Design review of a nanobody against a Bacteroidales DNA-binding protein

The target is a Bacteroidales DNA-binding protein from a gene cluster with a Type I restriction-modification system, possibly just one domain of it: MERGKISIEHSTSGSFKVMIETAGGTVWLTKNEIARLFDVFVPAVSANLRVIFKNKELFETEVTRYHNEVMYYNLDVVISLAFRMKGGFCRAFREWLREQAKRPIVESRQQPIIIQLGKNTFLS

The starting binder is a 116-residue nanobody: QLQLVESGGGLVQAGGSMRLSCAASGDTITGIVGWHRQAPGKQRELVAAIMGAVTAYDDSVKGRFTISRDNTKNTVYLQMNSLKVEDTAVYYCAKINPSVSGEQYWGQGTQVTVSS

Here is the predicted structure of the unmutated complex.
Amino acid sequence: MERGKISIEHSTSGSFKVMIETAGGTVWLTKNEIARLFDVFVPAVSANLRVIFKNKELFETEVTRYHNEVMYYNLDVVISLAFRMKGGFCRAFREWLREQAKRPIVESRQQPIIIQLGKNTFLS
Amino acid sequence: QLQLVESGGGLVQAGGSMRLSCAASGDTITGIVGWHRQAPGKQRELVAAIMGAVTAYDDSVKGRFTISRDNTKNTVYLQMNSLKVEDTAVYYCAKINPSVSGEQYWGQGTQVTVSS
């Protein structure tokens, strides 16, 4: 199963850098991986997942995949959790998402939008 | 090969309502999807976005426009109520693939014209 990759790095300058490599337009993460991504405990992830599904903010059958006895959660879940939990990593991810969504498309002719927020890669 | 097709535009009187659709094919409409608009002589601007279960709106449309996603139809909608003449624009849907390359997928646009 192609799962993609996602990480959040905190640089020495105090900035955060979000990196995502999608597979099929998404990522697939376990609860443990989400907890590690956002620097939170797994019980916080579990509690917020229960709320998301109970409130029908997302539909579990549409955003989960069971593979080799492990439950995986897609990018929509990861995004939704970032907006429900506290902490610097979640805040940085939320801010990064808002910038991606709001960025004016001056060079929108299929050009990627790359925002340099730190010193972690030459593409950012 | 994600392809996006907007539909539902047309002519409407001020105060009226209209729903735009953005149908995706070739891939899922997961992640960051936004509706943008471009009025004549203006830059394209983000109007509404859906990011997972979270929605966001430009101040000029808050309370009047609603973005939603139907994953069973692989479609994102923009419900536009209380339309104003200044809402006249070509409306585009876009999916931003939040990867290092930052790939963006755009539809061809649908014209919305609000007459007084």
């Amino acid at each position: 199963m192609e799962r993609g990759k996602i990480s959040i790095e905190h640089s020495t300058s105090g900035s955060f850098k979000v990196m995502i490599e999608t597979a099929g337009g998404t990522v697939w993460l376990t609860k443990n991986e989400i907890a590690r991504l956002f620097d939170v405990f797994v019980p916080a992830v579990s509690a917020n997942l229960r709320v998301i599904f109970k409130n029908k903010e997302l539909f579990e059958t549409e955003v989960t995949r069971y593979h080799n006895e492990v439950m995986y959660y897609n990018l929509d879940v990861v995004i939704s959790l970032a907006f429900r939990m506290k902490g610097g990593f979640c805040r940085a991810f939320r801010e990064w998402l808002r910038e991606q969504a709001k960025r004016p498309i001056v060079e929108s002719r299929q050009q990627p939008i790359i925002i340099q927020l730190g010193k972690n890669t030459f593409l950012s | 090969q994600l392809q996006l097709v907007e539909s539902g535009g047309g002519l409407v009187q001020a105060g009226g309502s209209m729903r735009l659709s953005c149908a995706a094919s070739g891939d899922t409409i997961t992640g960051i999807v936004g509706w943008h608009r471009q009025a004549p002589g203006k830059q394209r601007e983000l109007v509404a976005a859906i990011m997972g279960a979270v929605t966001a709106y430009d101040d000029s449309v808050k309370g009047r426009f609603t973005i939603s996603r139907d994953n069973t139809k692989n479609t994102v909608y923009l419900q536009m109520n209380s339309l104003k003449v200044e809402d006249t624009a070509v409306y585009y849907c876009a999916k931003i693939n939040p990867s290092v390359s930052g790939e963006q997928y755009w539809g061809q646009g649908t014209q919305v014209t609000v007459s007084s």

The site is mostly helical, with a strand and loop at target residues 20 to 26. The binder's CDR1 meets target Asp76 and Leu97, CDR2 lies against target Glu57, Leu58, Ser80 and Phe83, and CDR3 runs beside target Ile20 and Thr22. Framework residues also take part. Numbering is sequential along each chain and follows no antibody scheme. Every complex here is a model, and every outcome is predicted rather than measured.

The first step pairs I96R with S99F, and the model suggests that affinity falls far below that of the starting design. In CDR3, Ile96 originally grazes target Gln100 and Ala101, and Ser99 grazes target residues 20 to 22. The variant cannot be placed reliably. These positions may lack room for large side chains, but neither replacement is tested alone.

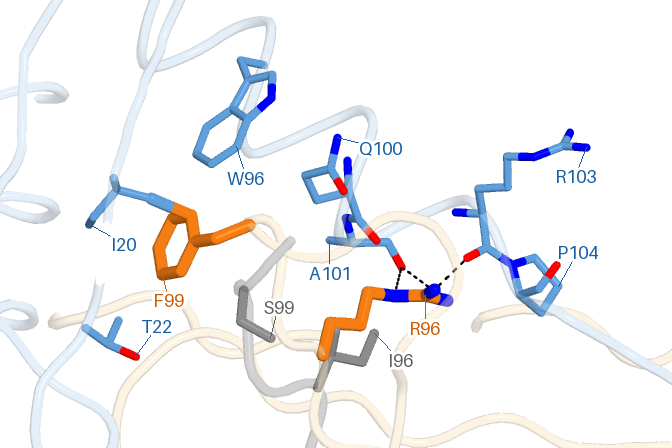
I96R and S99F near target Ile20, Thr22 and Gln100, with old side chains gray, new ones orange and target residues blue. Only one of the repeated predictions is pictured each time, with dashes for its possible hydrogen bonds; the text follows the consensus of the predictions, so the two can differ.

The D27G and Q104L form is predicted to grip the target about as tightly as the starting design. Binder position 27 loses its faint contact with target Gly24 and Gly25, while Leu104, like the glutamine before it, only brushes the region around target Ile105. Packing gained elsewhere on target Gly25, Thr26 and Ile105 may offset losses at Ala101 and Lys102. The pair is not kept.

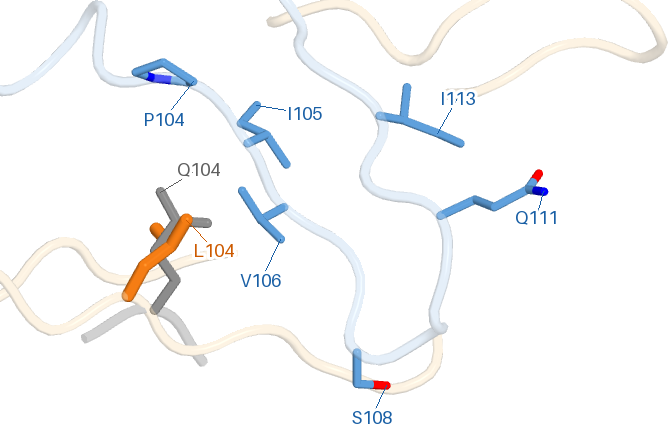
Q104L beside target Pro104, Ile105 and Val106.

Under G31M, predicted affinity goes down. Gly31 in CDR1 hydrogen-bonds through its backbone to target Asp76, and the methionine variant has no dependable pose. Glycine has no side chain, which probably lets the loop come close enough to make that bond comfortably.

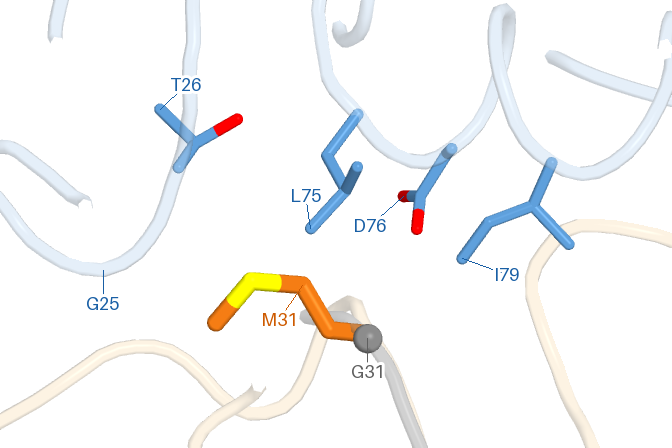
G31M among target Thr26, Leu75 and Asp76.

With D27S and Q104D, modelled binding suffers badly. The binder's Asp27 lies lightly against target Gly24 and Gly25, and its Gln104 against target Ile105 and Ser108. The variant yields no trustworthy complex, and these slight contacts do not show which replacement is responsible.

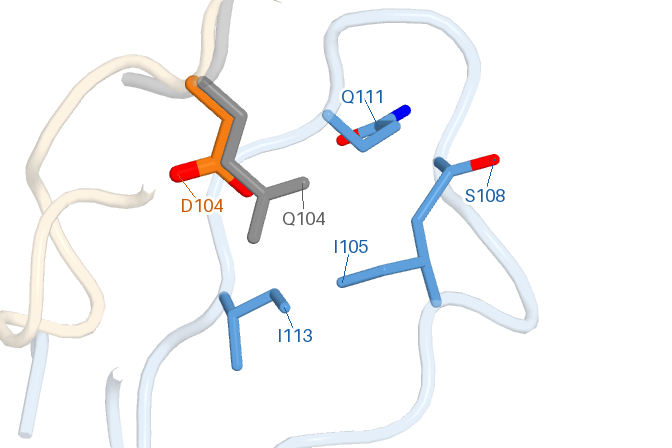
Q104D from the paired variant, laid onto the earlier pose near target Ile105 and Ser108.

A53R likely makes the binder far looser than the running best, still the starting design. Ala53 in CDR2 nestles against target Glu57 and Leu58, and its backbone hydrogen-bonds to target Ser80. No reliable pose emerges with arginine. Despite the acidic neighbour, a space that fits a methyl group is probably too small for it.

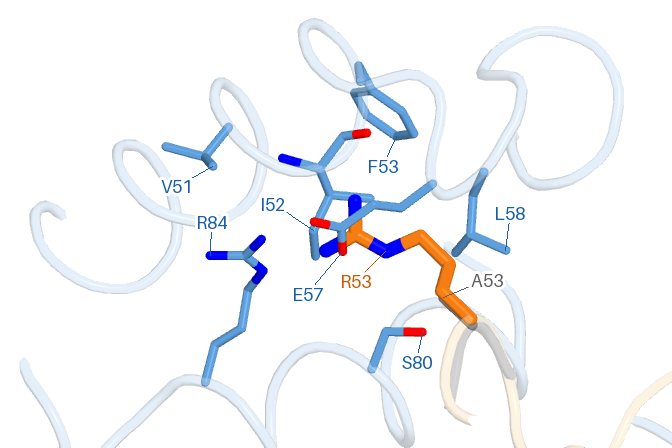
A53R laid onto the earlier pose, near target Glu57, Leu58 and Ser80.

The model suggests that Q104D alone leaves affinity far lower than before. Light contact with target Ile105 and Ser108 again gives way to an uncertain pose, so this replacement is enough to cause a large loss without D27S. Since leucine was tolerated here alongside D27G, negative charge is a plausible cause, perhaps through repulsion from target Glu107.

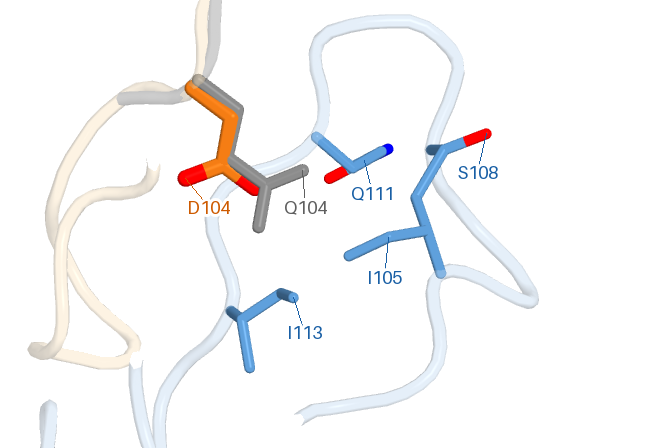
Q104D alone, laid onto the earlier pose near target Ile105 and Ser108.

The A56L form is predicted to grip the target much more tightly, and it becomes the running best. Neither alanine nor leucine at this CDR2 position holds a consistent target contact in this comparison, so the contacts do not explain the gain. The larger hydrophobic side chain might help settle the loop.

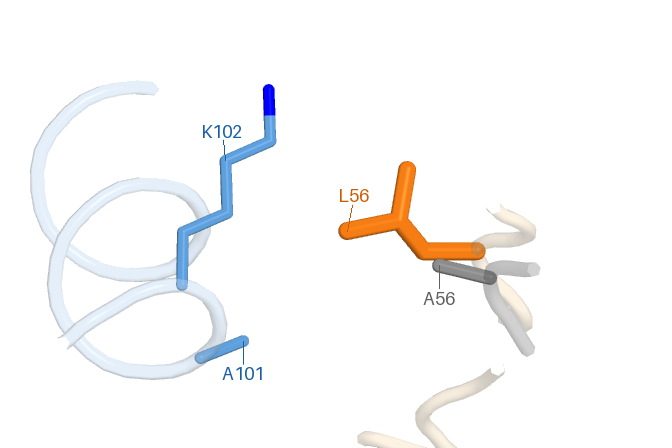
A56L with target Ala101 and Lys102.

Under S101G and Y105N, predicted affinity goes up, and both are carried forward with A56L. Neither CDR3 position keeps in touch with the target, before or after. The binder shifts, however, so that its Ile96 packs against target Gln100, its Asn97 backbone hydrogen-bonds to target Arg103, and its Ser99 bonds to the backbone of target Thr22. The pair may act by changing how the loop presents its other residues, though their shares cannot be separated.

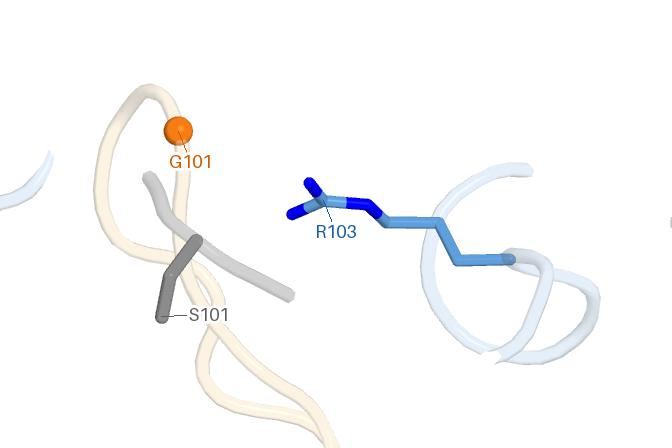
S101G with target Arg103.

With E103Y, modelled binding improves, and the replacement joins the running best. The binder's Glu103 sits against target Glu107, bringing like charges together. Tyr103 instead rests on target Ala101 and hydrogen-bonds to its backbone, so it probably both relieves repulsion and adds a useful contact. As the pose adjusts, binder Thr30 reaches target Asp76 and binder Lys95 bonds to the backbone of target Gly25, while some contacts lapse, including the recent bond to target Arg103.

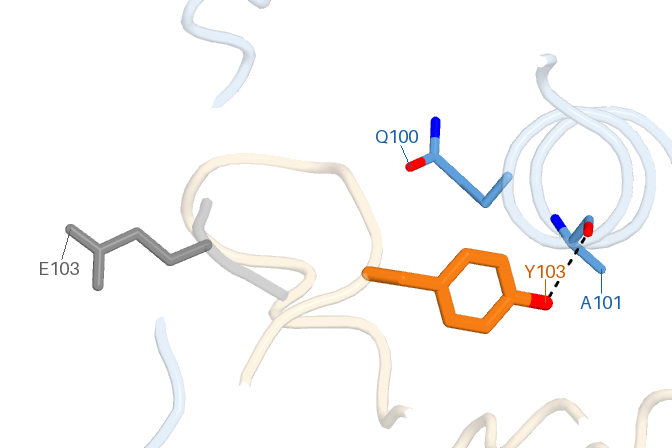
E103Y near target Gln100 and Ala101, with the old binder laid onto the new pose.

T30R with G102K likely leaves the binder far looser than the running best. Arg30 trades threonine's packing on target Asp76 for a hydrogen bond to the backbone of target Glu62. Lys102 finds no lasting partner where glycine skimmed target Gln100. The binder moves, separating its Met51 from target Phe83 and its Lys95 from target Gly25. Either long side chain could be behind the displacement.

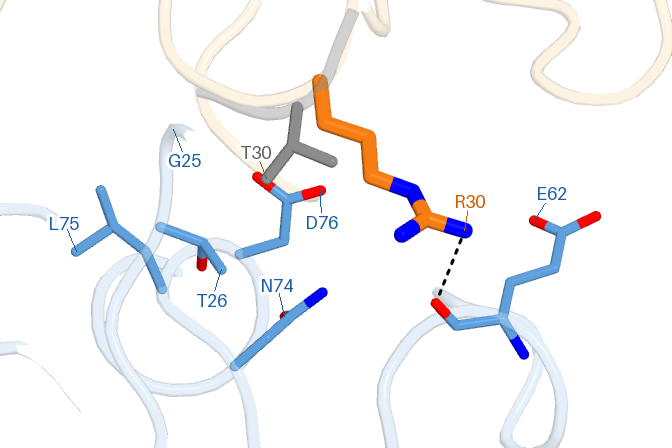
T30R near target Glu62, Asn74 and Asp76.

The model suggests that G31H with V54W leaves affinity far lower. His31 hydrogen-bonds to target Gly25, Thr26 and Asp76 and packs against Leu75, while Trp54 keeps valine's contact with target Phe83. Yet the binder's Thr30, Met51 and Lys95 lose their respective contacts with target Asp76, Phe83 and Gly25. The added bulk seems to make local contacts at the expense of the surrounding fit.

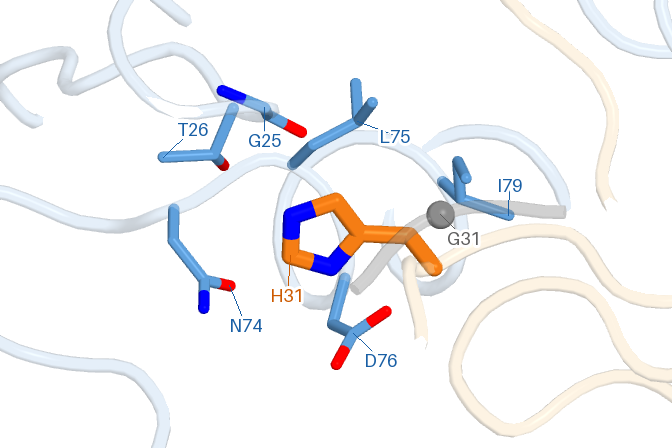
G31H among target Gly25, Thr26, Leu75 and Asp76.

The A53V form is expected to grip far less tightly. Valine still touches target Glu57 but lacks alanine's packing on target Leu58 and its backbone bond to Ser80. In the framework, Asn71 also parts from target Glu62, and Leu46 from target Lys102. Taken with A53R, this suggests that even two extra methyl groups overfill the space.

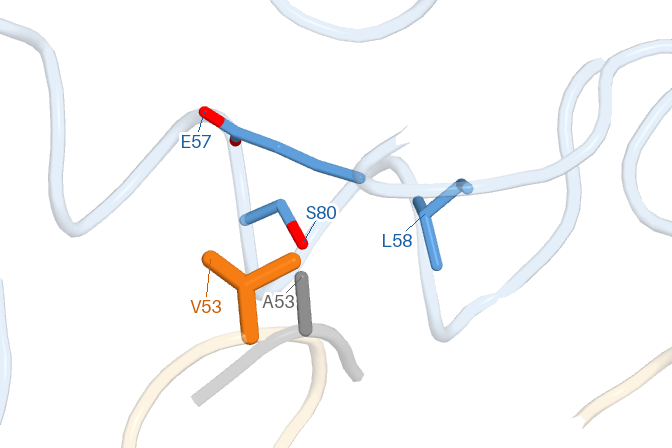
A53V beside target Glu57, Leu58 and Ser80.

Under S99G and Y103R, predicted affinity drops steeply. The binder's Ser99 hydrogen-bonds to the backbone of target Ile20 and Thr22, whereas Gly99, in a shifted pose, bonds through its own backbone to target Gln100. Binder Arg103 gives up tyrosine's hold on target Ala101 and only grazes Glu107. CDR3 thus loses two apparent anchors, and either loss could matter.

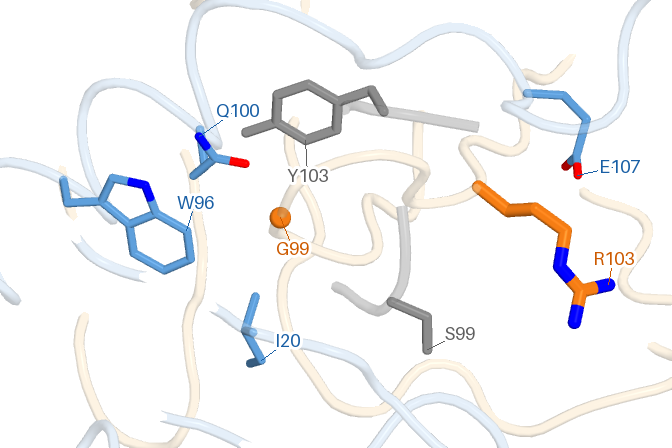
S99G and Y103R near target Ile20, Gln100 and Glu107, with the old binder laid onto the new pose.

With V54E and Y103R, modelled binding suffers heavily. Binder Glu54 stays on target Phe83 and adds a salt bridge to Arg98. Binder Arg103 retains the bond to the backbone of target Ala101 but packs on Ile105 instead. The pose changes, and the binder's Ile32 and Met51 both leave target Leu97. The salt bridge apparently cannot repay the lost hydrophobic packing, though neither replacement can be blamed alone.

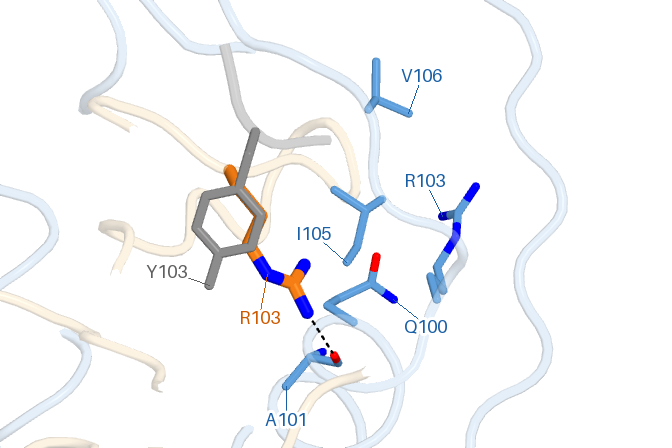
Y103R near target Gln100, Ala101 and Ile105.

G31R likely makes the binder looser than the running best. In place of glycine's backbone bond, arginine forms a salt bridge with target Asp76, bonds to the backbone of Gly25 and lies against Thr26 and Leu75. The binder shifts, its Ile32 leaving target Leu97 and its Ala53 losing the bond to target Ser80. Even a complementary charge seems to cost more in overall fit than it returns.

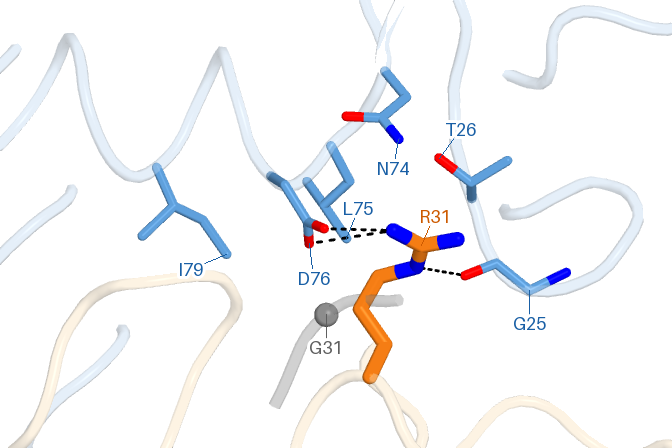
G31R among target Gly25, Thr26, Leu75 and Asp76.

The model suggests that G31M with V54I leaves affinity far below the running best. Met31 packs against target Leu75 without glycine's bond to Asp76, and Ile54 reaches target Ile79 as well as Phe83. Meanwhile the binder's Thr30, Ile32 and Met51 come away from target Asp76, Leu97 and Phe83, respectively. G31M was unfavourable alone and probably contributes, but the effect of V54I is unresolved.

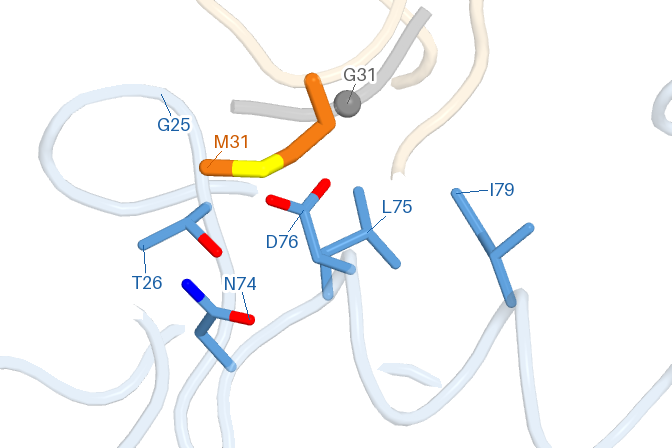
G31M from the paired variant, near target Leu75, Asp76 and Ile79.

The best design overall carries A56L, S101G, E103Y and Y105N: QLQLVESGGGLVQAGGSMRLSCAASGDTITGIVGWHRQAPGKQRELVAAIMGAVTLYDDSVKGRFTISRDNTKNTVYLQMNSLKVEDTAVYYCAKINPSVGGYQNWGQGTQVTVSS

It is predicted to bind far more tightly than the starting design, and its interface is modelled with confidence. In this complex, binder Leu56 rests against target Lys102, a possible contribution that was not evident in the A56L step.

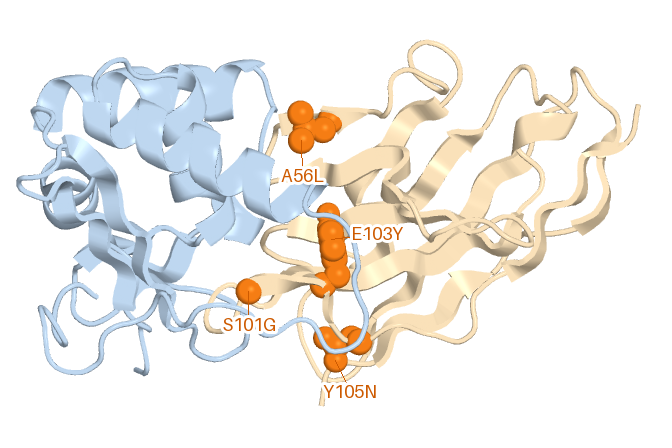
The whole final complex, with the target pale blue, the binder pale orange and side chains that differ from the start as orange spheres.

The predictions favor a binder that stays small where its backbone meets the target, with Gly31 at target Asp76 and Ala53 at target Glu57, Leu58 and Ser80. They favor hydrophobic side chains at binder Ile32, Met51 and Val54 to cover target Leu97 and Phe83, together with leucine at binder position 56. In CDR3, the preferred arrangement has Ile96 on target Gln100, Pro98 and a hydrogen-bonding Ser99 along target Ile20 and Thr22, and a neutral, aromatic Tyr103 on target Ala101. Binder Gly101 and Asn105 are supported only as a pair. The framework contacts, never varied directly, place Arg69 at target Asp76, Asn71 at target Glu62, Leu46 at target Lys102, and His36 and Trp106 at target Ile105.

The predictions disfavor larger side chains at binder positions 31 and 53 and acidic ones at 103 and 104. Every variant that adds arginine or lysine also fares worse, although most carry a second replacement. A new hydrogen bond or salt bridge is best judged by what it displaces, especially the packing on target Phe83 and Leu97.